How does an antibody grip a surface where exposed strand backbone, acidic side chains and greasy patches lie side by side? Polar groups need new partners when they give up water, while nonpolar ones need a close fit. That is the problem posed by this site on an endonuclease/exonuclease/phosphatase domain-containing protein from hookworms (Ancylostomatidae).

Target sequence: MMTICAFNARTLASEASIEDLMVQARKTRYDVIGLTETRRHRPLNATFDTGEELFLGTCDSRGVGGVGVLVNTNLAMNIDSFEQLTTRIGRLRLRRCGSMPALTVFVAYAPTSS

Starting antibody Fv: VH: EVQLQQSGPVLVKPGASVKISCKASGYNINDYLMHWVRQSNGKSLEWIGRIFPEKDVISYKHNFKDKASLTVDKSSSTAYMELHSLTSEDSAVYYCARGNFGYWGQGTTLTVSS VL: QAVVTQESALTTSPGETVTLTCRSSTGAVRIGISNNWVQEKPDHLFTGLIAGTSPSKPGVPARFSGSLIGDKAALTITGAQTEDEAIYFCALKYGNYWVFGGGTKLTVL

A model of the two together, with the target as the first chain:
């Protein structure tokens, strides 16, 4: 069974915020974590020494949004692609591996109107 | 201190099999990916495969799928790569590398000569 | 088969900023393509520097940074030092396997 979580990061612009994410993620049972409100102006790709892969897209010019994914080690070699379609929508494609079918995971951020 | 200590140089005849060891110290081998890479005469690096010991998940590059077999002995903190049906084309220096390629072993020279 | 291309050699001077690039034969190196940078010093002494845009381990000097520039992955050394003279390899992930570039020999004079 695959465990997919969603997490509103509020910001992943600093190395400290990414360290905090990883500490909490490693305490959690997960295969894929969708990340919203990452608020980065530059993209980030990280492969952690423990094998996790983190892909962070960018926010808009006002610093709003940003989406990403964190993929745990056991699925990281199944990653086909990650693409930020908009500052609010990301798409992760996982290839088939053994009994696991090919999957597409969308990460979407829908801000509250006010 | 993280260290990866590989077995010594090996000289064998074509058709033989060999097993190269990579002993990990300073961390729990079960928690990290282990990659294997070779460098042939003339400089290029070739990724062979990797193993995630916690899940016993292994991936190989296509052309090494029948050439290499990766294992880990958790009790001795040692990763192994067995190479089969050796030819002179397999002569190279072989390396283990942890996780995101941060830490590397010292290399094992394999010479296949008639 | 995917080919990863790097400059064969670059020369810089102490204190200067130099950028090494890493190109994929299959297209642009996008945000979702994992890229790593490894340093080889004499006598086959390999160590990781950068995984994506972050240091691959503690102790990597802050002058090393990773980025995406145009269609390529890039390693930037801001304020090069004489000890940075080495061969630098990039690796790109293609689904379930990695391909290394041919390496860039950096000379610091």
């Amino acid at each position: 069974m695959m465990t997919i979580c969603a997490f509103n990061a509020r910001t992943l612009a600093s190395e400290a915020s990414i360290e905090d994410l990883m500490v909490q993620a490693r305490k959690t049972r997960y295969d894929v974590i969708g990340l919203t409100e990452t608020r980065r102006h530059r993209p980030l790709n990280a492969t952690f020494d423990t094998g996790e892969e983190l892909f962070l897209g960018t926010c808009d010019s006002r610093g709003v949004g940003g989406v990403g994914v964190l993929v745990n080690t056991n699925l990281a070699m199944n990653i086909d692609s990650f693409e930020q379609l908009t500052t609010r929508i990301g798409r992760l494609r996982l290839r088939r591996c053994g009994s696991m079918p090919a999957l597409t995971v969308f990460v979407a951020y829908a801000p509250t109107s006010s | 201190e993280v260290q990866l200590q590989q077995s010594g140089p090996v000289l064998v005849k074509p058709g033989a099999s060999v097993k190269i060891s990579c002993k990990a110290s300073g961390y729990n081998i079960n928690d990290y990916l282990m990659h294997w890479v070779r460098q042939s005469n003339g400089k290029s690096l070739e990724w062979i495969g990797r193993i995630f010991p916690e899940k016993d998940v292994i991936s190989y590059k296509h052309n090494f799928k029948d050439k290499a077999s990766l294992t880990v002995d958790k009790s001795s903190s040692t990763a192994y790569m067995e190479l089969h049906s050796l030819t002179s084309e397999d002569s190279a220096v072989y390396y283990c590398a942890r996780g995101n390629f941060g830490y590397w072993g010292q290399g094992t020279t394999l010479t296949v000569s008639s | 088969q995917a080919v990863v291309t790097q400059e064969s050699a670059l020369t810089t001077s102490p204190g200067e900023t130099v950028t090494l690039t890493c190109r994929s034969s299959t297209g642009a190196v996008r945000i979702g393509i994992s890229n790593n940078w490894v340093q080889e010093k004499p006598d086959h002494l390999f160590t990781g520097l950068i995984a994506g845009t972050s240091p691959s381990k503690p102790g990597v000097p802050a002058r090393f940074s990773g980025s995406l520039i145009g269609d390529k992955a890039a390693l930037t050394i801001t304020g090069a030092q004489t000890e940075d003279e080495a061969i630098y390899f990039c690796a790109l992930k293609y689904g379930n396997y990695w391909v290394f570039g041919g390496g860039t020999k950096l000379t610091v004079l």

Numbering runs sequentially along each chain, without an antibody scheme. All structures, and every gain or loss in binding, come from computation and have not been checked by measurement.

At the start, heavy Arg98 forms a salt bridge with target Asp49, as light Lys93 does with target Glu53. Heavy Asn100 hydrogen-bonds to the backbone of target Thr47, and light-chain backbone engages target Asn45. Each mutant is compared with the parent, the best design so far.

Light Ala51Ser + Ser56Leu + Gly95Met performs on a par with the parent in silico. Light Ser51 gains a hydrogen bond to the backbone of target Thr47, light Met95 reaches target Asp80 and Arg95, and light Leu56 finds no lasting partner. Meanwhile light Thr53 loses its backbone bond to target Asn45, so the changes may cancel. The parent stays.

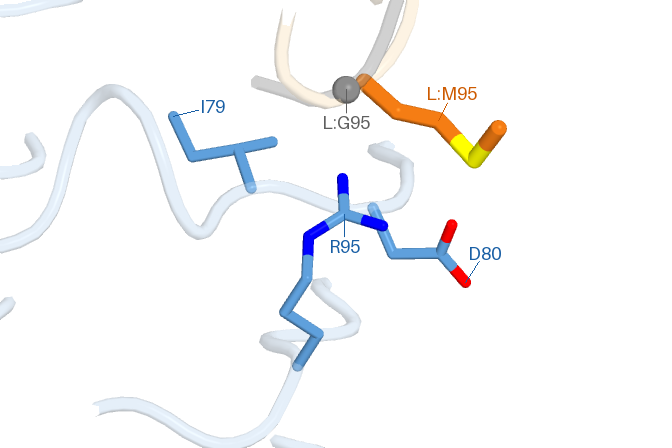
Light Gly95Met, with the old residue in gray, the new in orange, and target Ile79, Asp80 and Arg95 in blue. In every panel, a dashed line is a polar contact in that particular model; a bond that most other predictions lack is treated as absent in the text.

Heavy Gly99His gives a large predicted loss. This CDR-H3 glycine only grazes target Phe48 and Asp49, and the mutant cannot be placed reliably on the target. There is probably no room for a ring between heavy Arg98 and Asn100, or the loop may need glycine's flexibility.

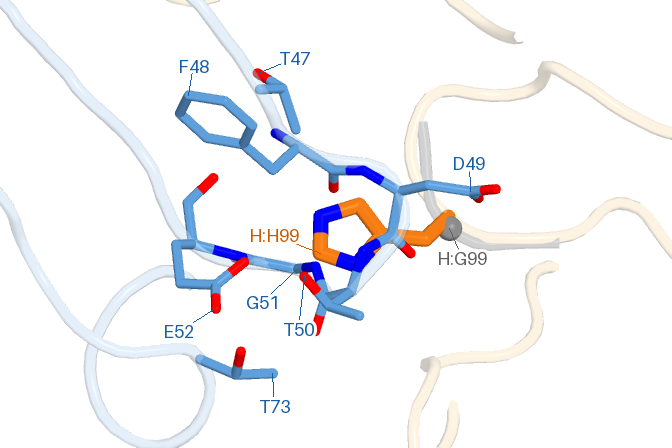
Heavy Gly99His laid onto the parent's pose, near target Thr47, Phe48, Asp49 and Thr50.

Light Ser54Met outperforms the parent in silico. The CDR-L2 serine hardly reaches target Leu44, whereas methionine lies against target Glu15, Ile18, Leu44 and Ala46. A long, flexible, nonpolar side chain appears to cover a mostly hydrophobic patch that serine leaves open. This mutant becomes the parent.

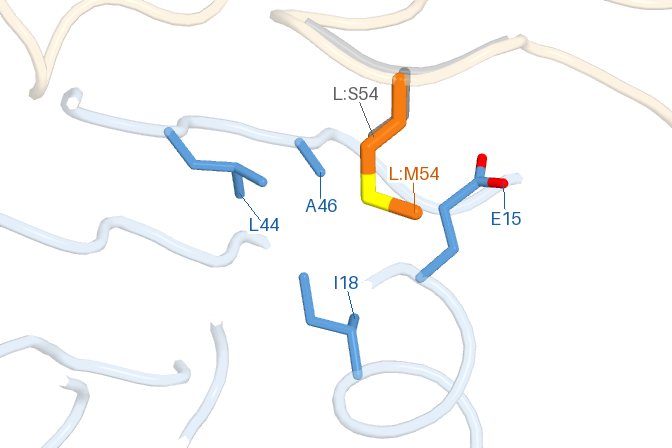
Light Ser54Met with target Glu15, Ile18, Leu44 and Ala46.

Heavy Leu33Ile + light Gly32Thr underperforms by a wide margin in silico. In the parent, heavy Leu33 rests on target Gly51 and Thr73, and light Gly32 skims target Phe55 and Phe82. The mutant yields no trustworthy complex. Both new residues branch close to the backbone and could distort their loops, but their effects cannot be separated.

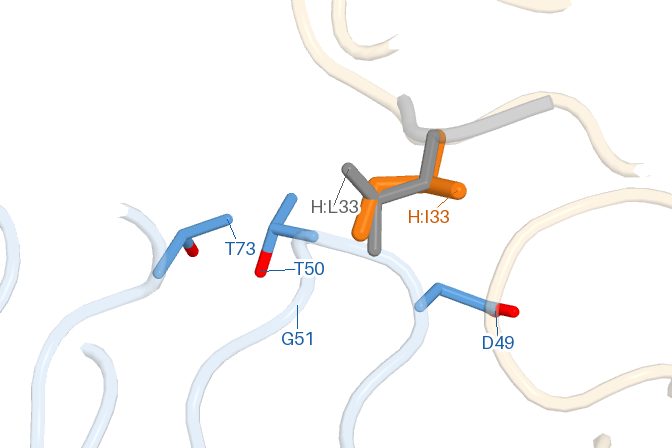
Heavy Leu33Ile with target Asp49, Thr50, Gly51 and Thr73.

Heavy Tyr32His + Arg50Ala leaves predicted binding about level. Heavy His32 keeps the tyrosine's contacts with target Asp49 and Thr50 and adds a hydrogen bond to the Asp49 backbone, while light Asn35 gains one to target Asn45. Heavy Ala50, however, gives up most of the arginine's contact with target Met77. This apparent trade is not kept.

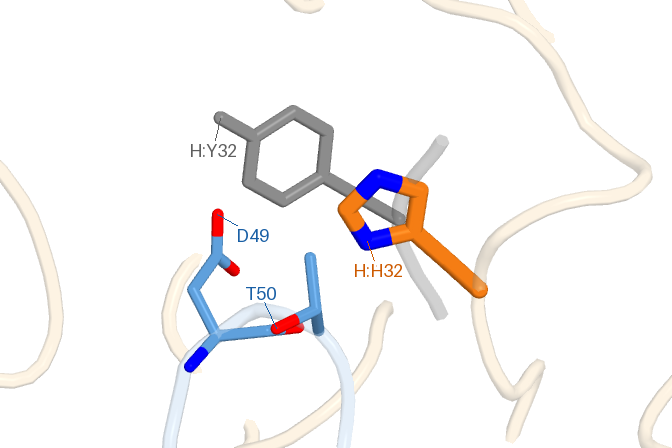
Heavy Tyr32His beside target Asp49 and Thr50.

Heavy Asp31Trp + light Arg30Ser + light Ile31Tyr brings a predicted loss. The first two positions stay at the fringe of the interface. Light Tyr31 retains target Pro43 and Phe82 and picks up Gly57, but lets go of Leu44, Phe55 and Leu56. An aliphatic side chain may fit this patch better, though the tyrosine is not tested alone.

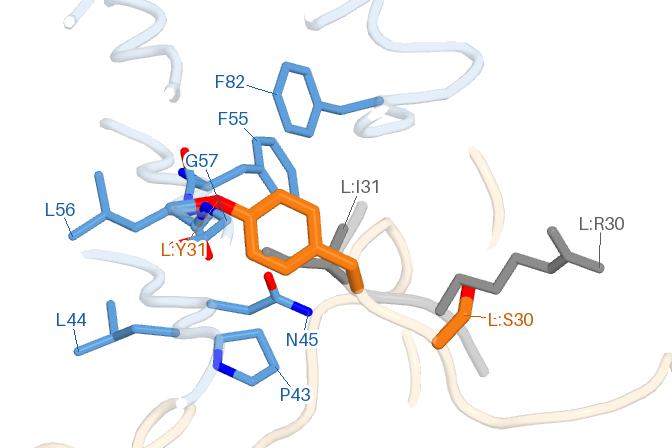
Light Ile31Tyr and Arg30Ser with target Pro43, Asn45, Phe55, Leu56 and Phe82.

Light Gly32Ser underperforms in silico. The serine adds contact with target Ser81 and Phe82, and light Ser34 gains a hydrogen bond to target Thr47, so the contacts do not explain the loss. Perhaps CDR-L1 depends on a backbone shape that glycine adopts more easily.

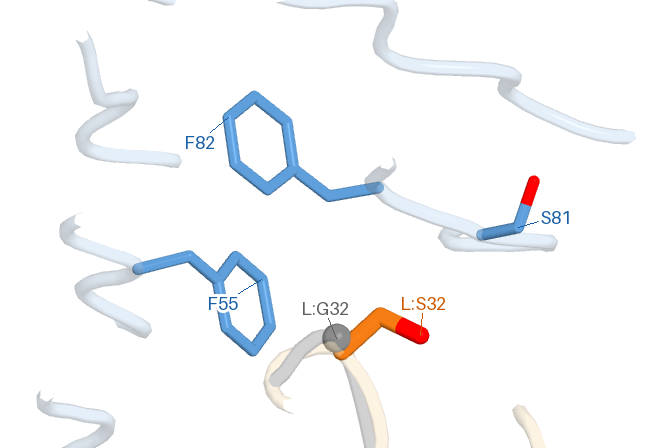
Light Gly32Ser near target Phe55, Ser81 and Phe82.

With heavy Leu33Asn + Phe52Tyr comes a predicted gain. Heavy Asn33 touches target Gly51 and Thr73 more lightly than leucine does, while heavy Tyr52 keeps an aromatic ring on Thr73. Elsewhere, light Thr53 adds a hydrogen bond to the backbone of target Asn45. More polar residues may suit the surface around target Thr73, but neither mutation can claim the credit alone. Both are carried forward.

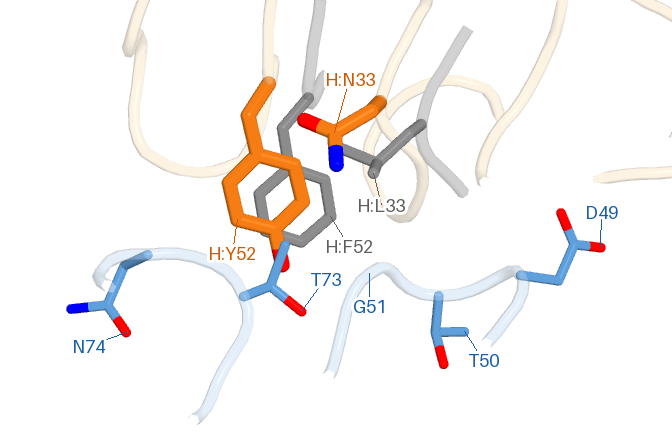
Heavy Leu33Asn and Phe52Tyr with target Gly51, Thr73 and Asn74.

Heavy Val57Lys + heavy Asn100Thr + light Trp98Tyr produces a large predicted loss. Heavy Lys57 newly reaches target Asn74, Met77 and Asn78, while light Tyr98 has no stable contact. Heavy Thr100 hydrogen-bonds to target Asp49 instead of the Thr47 backbone. Other contacts vanish too: heavy Trp47 with target Met77, light Ile31's backbone with target Asn45, and light Ala51 with target Thr47. The switch in CDR-H3 may unsettle the wider interface.

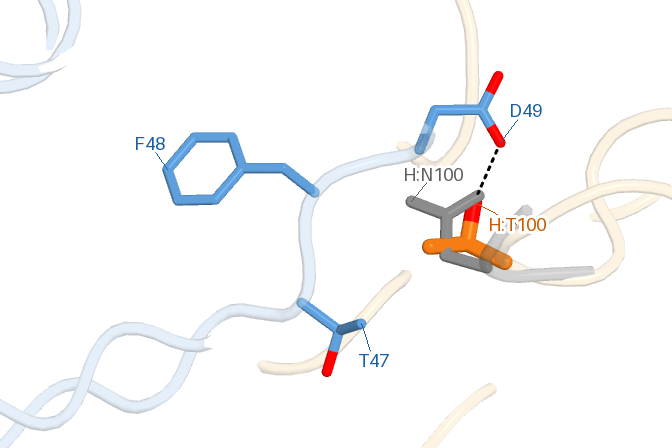
Heavy Asn100Thr with target Thr47, Phe48 and Asp49.

Heavy Tyr52Leu + light Gly52Ser sharply underperforms in silico, with no dependable model of the complex. The heavy mutation removes the ring lying on target Thr73, and the light one adds a side chain next to target Asn45. Lost packing, crowding or both could be responsible.

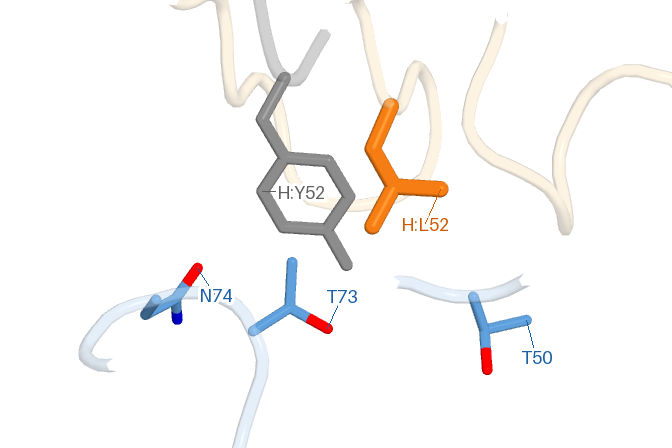
Heavy Tyr52Leu near target Thr50, Thr73 and Asn74.

Light Met54Ser, a reversion, results in a predicted loss. Packing against target Ile18, Leu44 and Ala46 dwindles to a faint touch on Leu44, and the hydrogen bonds around target Asn45 reshuffle. Seeing the effect in both directions strengthens the inference that covering this patch matters, and methionine stays.

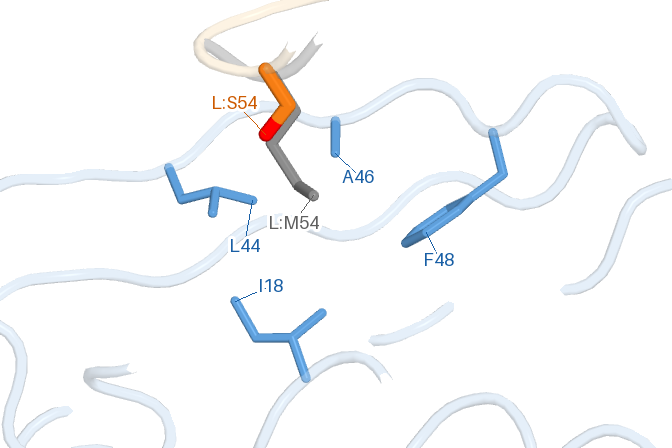
Light Met54Ser with target Ile18, Leu44, Ala46 and Phe48.

Heavy Asn28Thr + heavy Val57Lys + light Ile33Tyr underperforms the parent in silico. Heavy position 28 remains out of contact, and heavy Lys57 bonds to the backbone of target Asn74. Light Tyr33 keeps its backbone bond to target Asn45, while a similar bond moves from light Ile31 to Gly32. These contacts offer no clear cause, although the added ring earns no new packing.

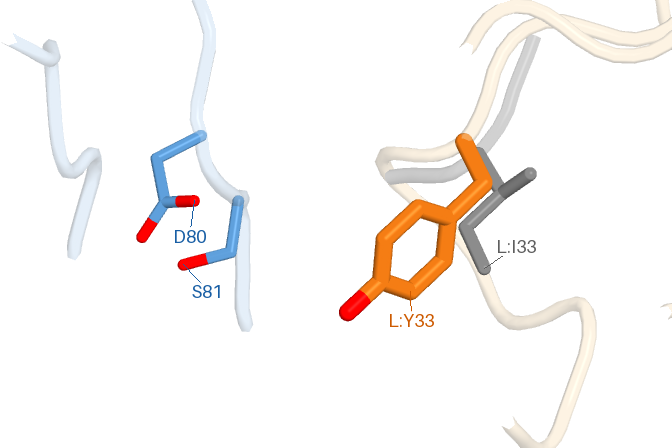
Light Ile33Tyr near target Asp80 and Ser81.

For heavy Asn100Thr + light Gly32Ser, the predicted loss is large. No reliable arrangement emerges, so the new contacts are unknown. The light serine is already unfavorable alone, and replacing the asparagine that bonds to the backbone of target Thr47 plausibly compounds the damage.

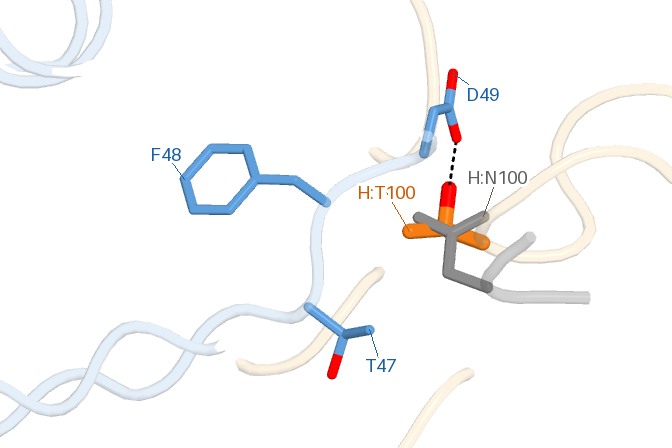
Heavy Asn100Thr beside target Thr47, Phe48 and Asp49.

Heavy Lys55Phe + light Ser34Ala + light Gly52Asp shows a steep predicted loss, and its position on the target is uncertain. Heavy Lys55 only brushes target Asn74 in the parent. Light Ala34 lacks the hydroxyl that bonds to target Glu53, and light Asp52 brings bulk and charge close to target Asn45. Any of the three could contribute.

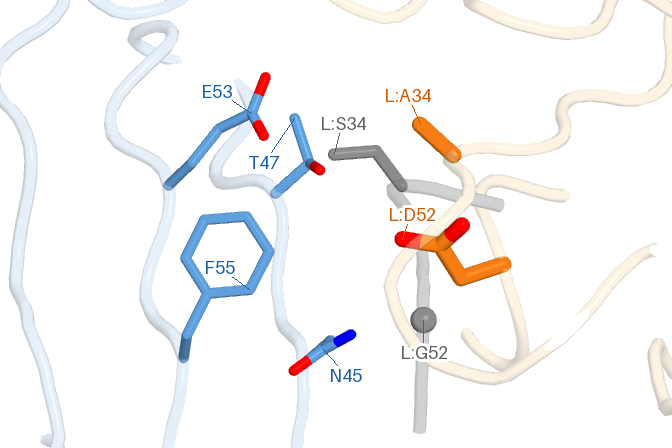
Light Ser34Ala and Gly52Asp with target Asn45, Thr47, Glu53 and Phe55.

Heavy Asn100Lys underperforms greatly in silico and gives no credible complex. A positive charge near target Asp49 might look attractive, but the asparagine fits against target Thr47, Phe48 and Asp49 while bonding to the backbone. Lysine is probably too long to do that job, and it lacks the amide.

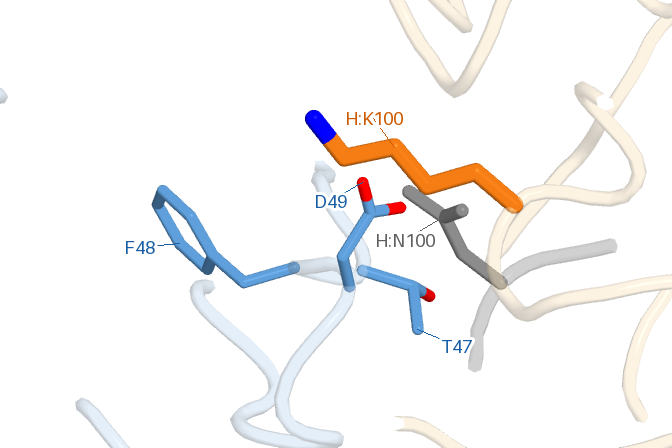
Heavy Asn100Lys with target Thr47, Phe48 and Asp49.

Heavy Val57Lys + light Ile31Leu + light Trp98Tyr delivers a predicted gain and becomes the parent. Heavy Lys57 bonds to the backbone of target Asn74, which valine does not reach, and light Tyr98 settles against target Met77, which tryptophan only grazes. Light Leu31 holds target Phe55, Leu56 and Phe82 but releases Pro43 and Leu44, and backbone bonding to target Asn45 passes to light Arg30 and Gly32. The same lysine and tyrosine accompany a large loss when paired with heavy Asn100Thr, which suggests that the threonine is harmful, the leucine helpful, or both.

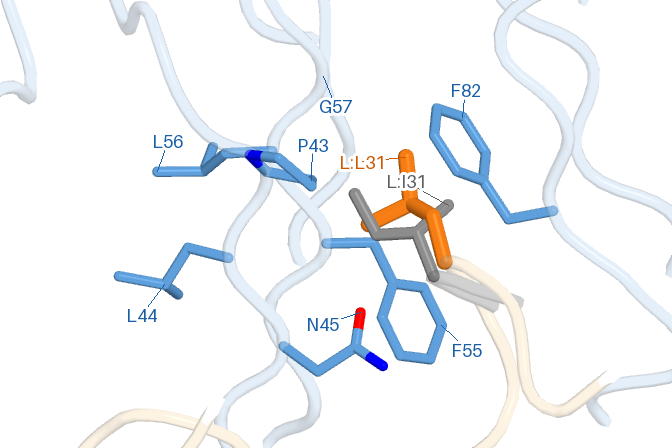
Light Ile31Leu with target Pro43, Asn45, Phe55, Leu56 and Phe82.

Light Arg30Ile + Ile33Thr makes little predicted difference. Light positions 30 and 32 lose their backbone bonds to target Asn45, but light Leu31 gains one and light Thr33 keeps its own. The loop seems able to hold this asparagine in several ways. The parent is unchanged.

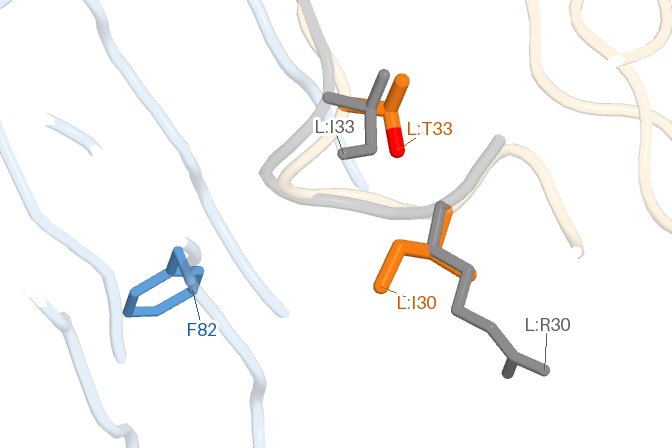
Light Ile33Thr and Arg30Ile near target Phe82.

The best design overall carries heavy Leu33Asn + Phe52Tyr + Val57Lys and light Ile31Leu + Ser54Met + Trp98Tyr. It far outperforms the start in silico, with a confidently modelled interface.

Its sequence: VH: EVQLQQSGPVLVKPGASVKISCKASGYNINDYNMHWVRQSNGKSLEWIGRIYPEKDKISYKHNFKDKASLTVDKSSSTAYMELHSLTSEDSAVYYCARGNFGYWGQGTTLTVSS VL: QAVVTQESALTTSPGETVTLTCRSSTGAVRLGISNNWVQEKPDHLFTGLIAGTMPSKPGVPARFSGSLIGDKAALTITGAQTEDEAIYFCALKYGNYYVFGGGTKLTVL

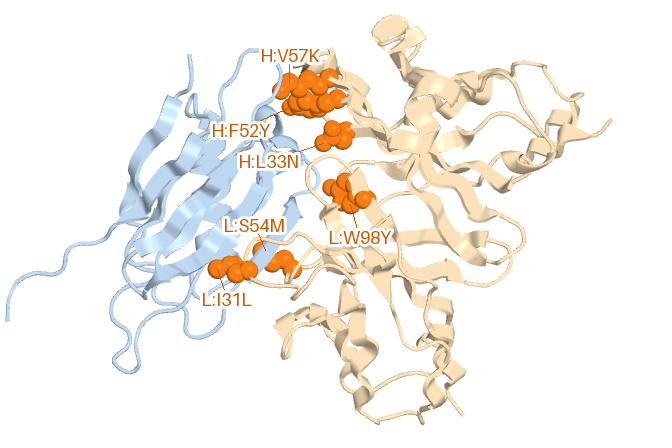
The whole final complex, with the target in pale blue, the binder in pale orange and side chains that differ from the start as orange spheres.

The predictions favor a preserved polar core with nonpolar packing around it. Keep the short amide of heavy Asn100 at the backbone of target Thr47, the charge of heavy Arg98 at target Asp49, and light Lys93 and Ser34 at target Glu53. Leave the light-chain backbone free to engage target Asn45.

The best-supported addition is a long hydrophobic side chain at light 54, covering target Ile18, Leu44 and Ala46. Favored only in combinations are leucine at light 31 on target Phe55, Leu56 and Phe82; tyrosine at heavy 52 and asparagine at heavy 33 near target Thr73; lysine at heavy 57 reaching target Asn74; and tyrosine at light 98 on target Met77.

Avoid replacing heavy Asn100, heavy Gly99 or light Gly32, and probably light Gly52, although it is changed only alongside other residues. At this site, a glycine that makes little contact is not necessarily a gap to fill.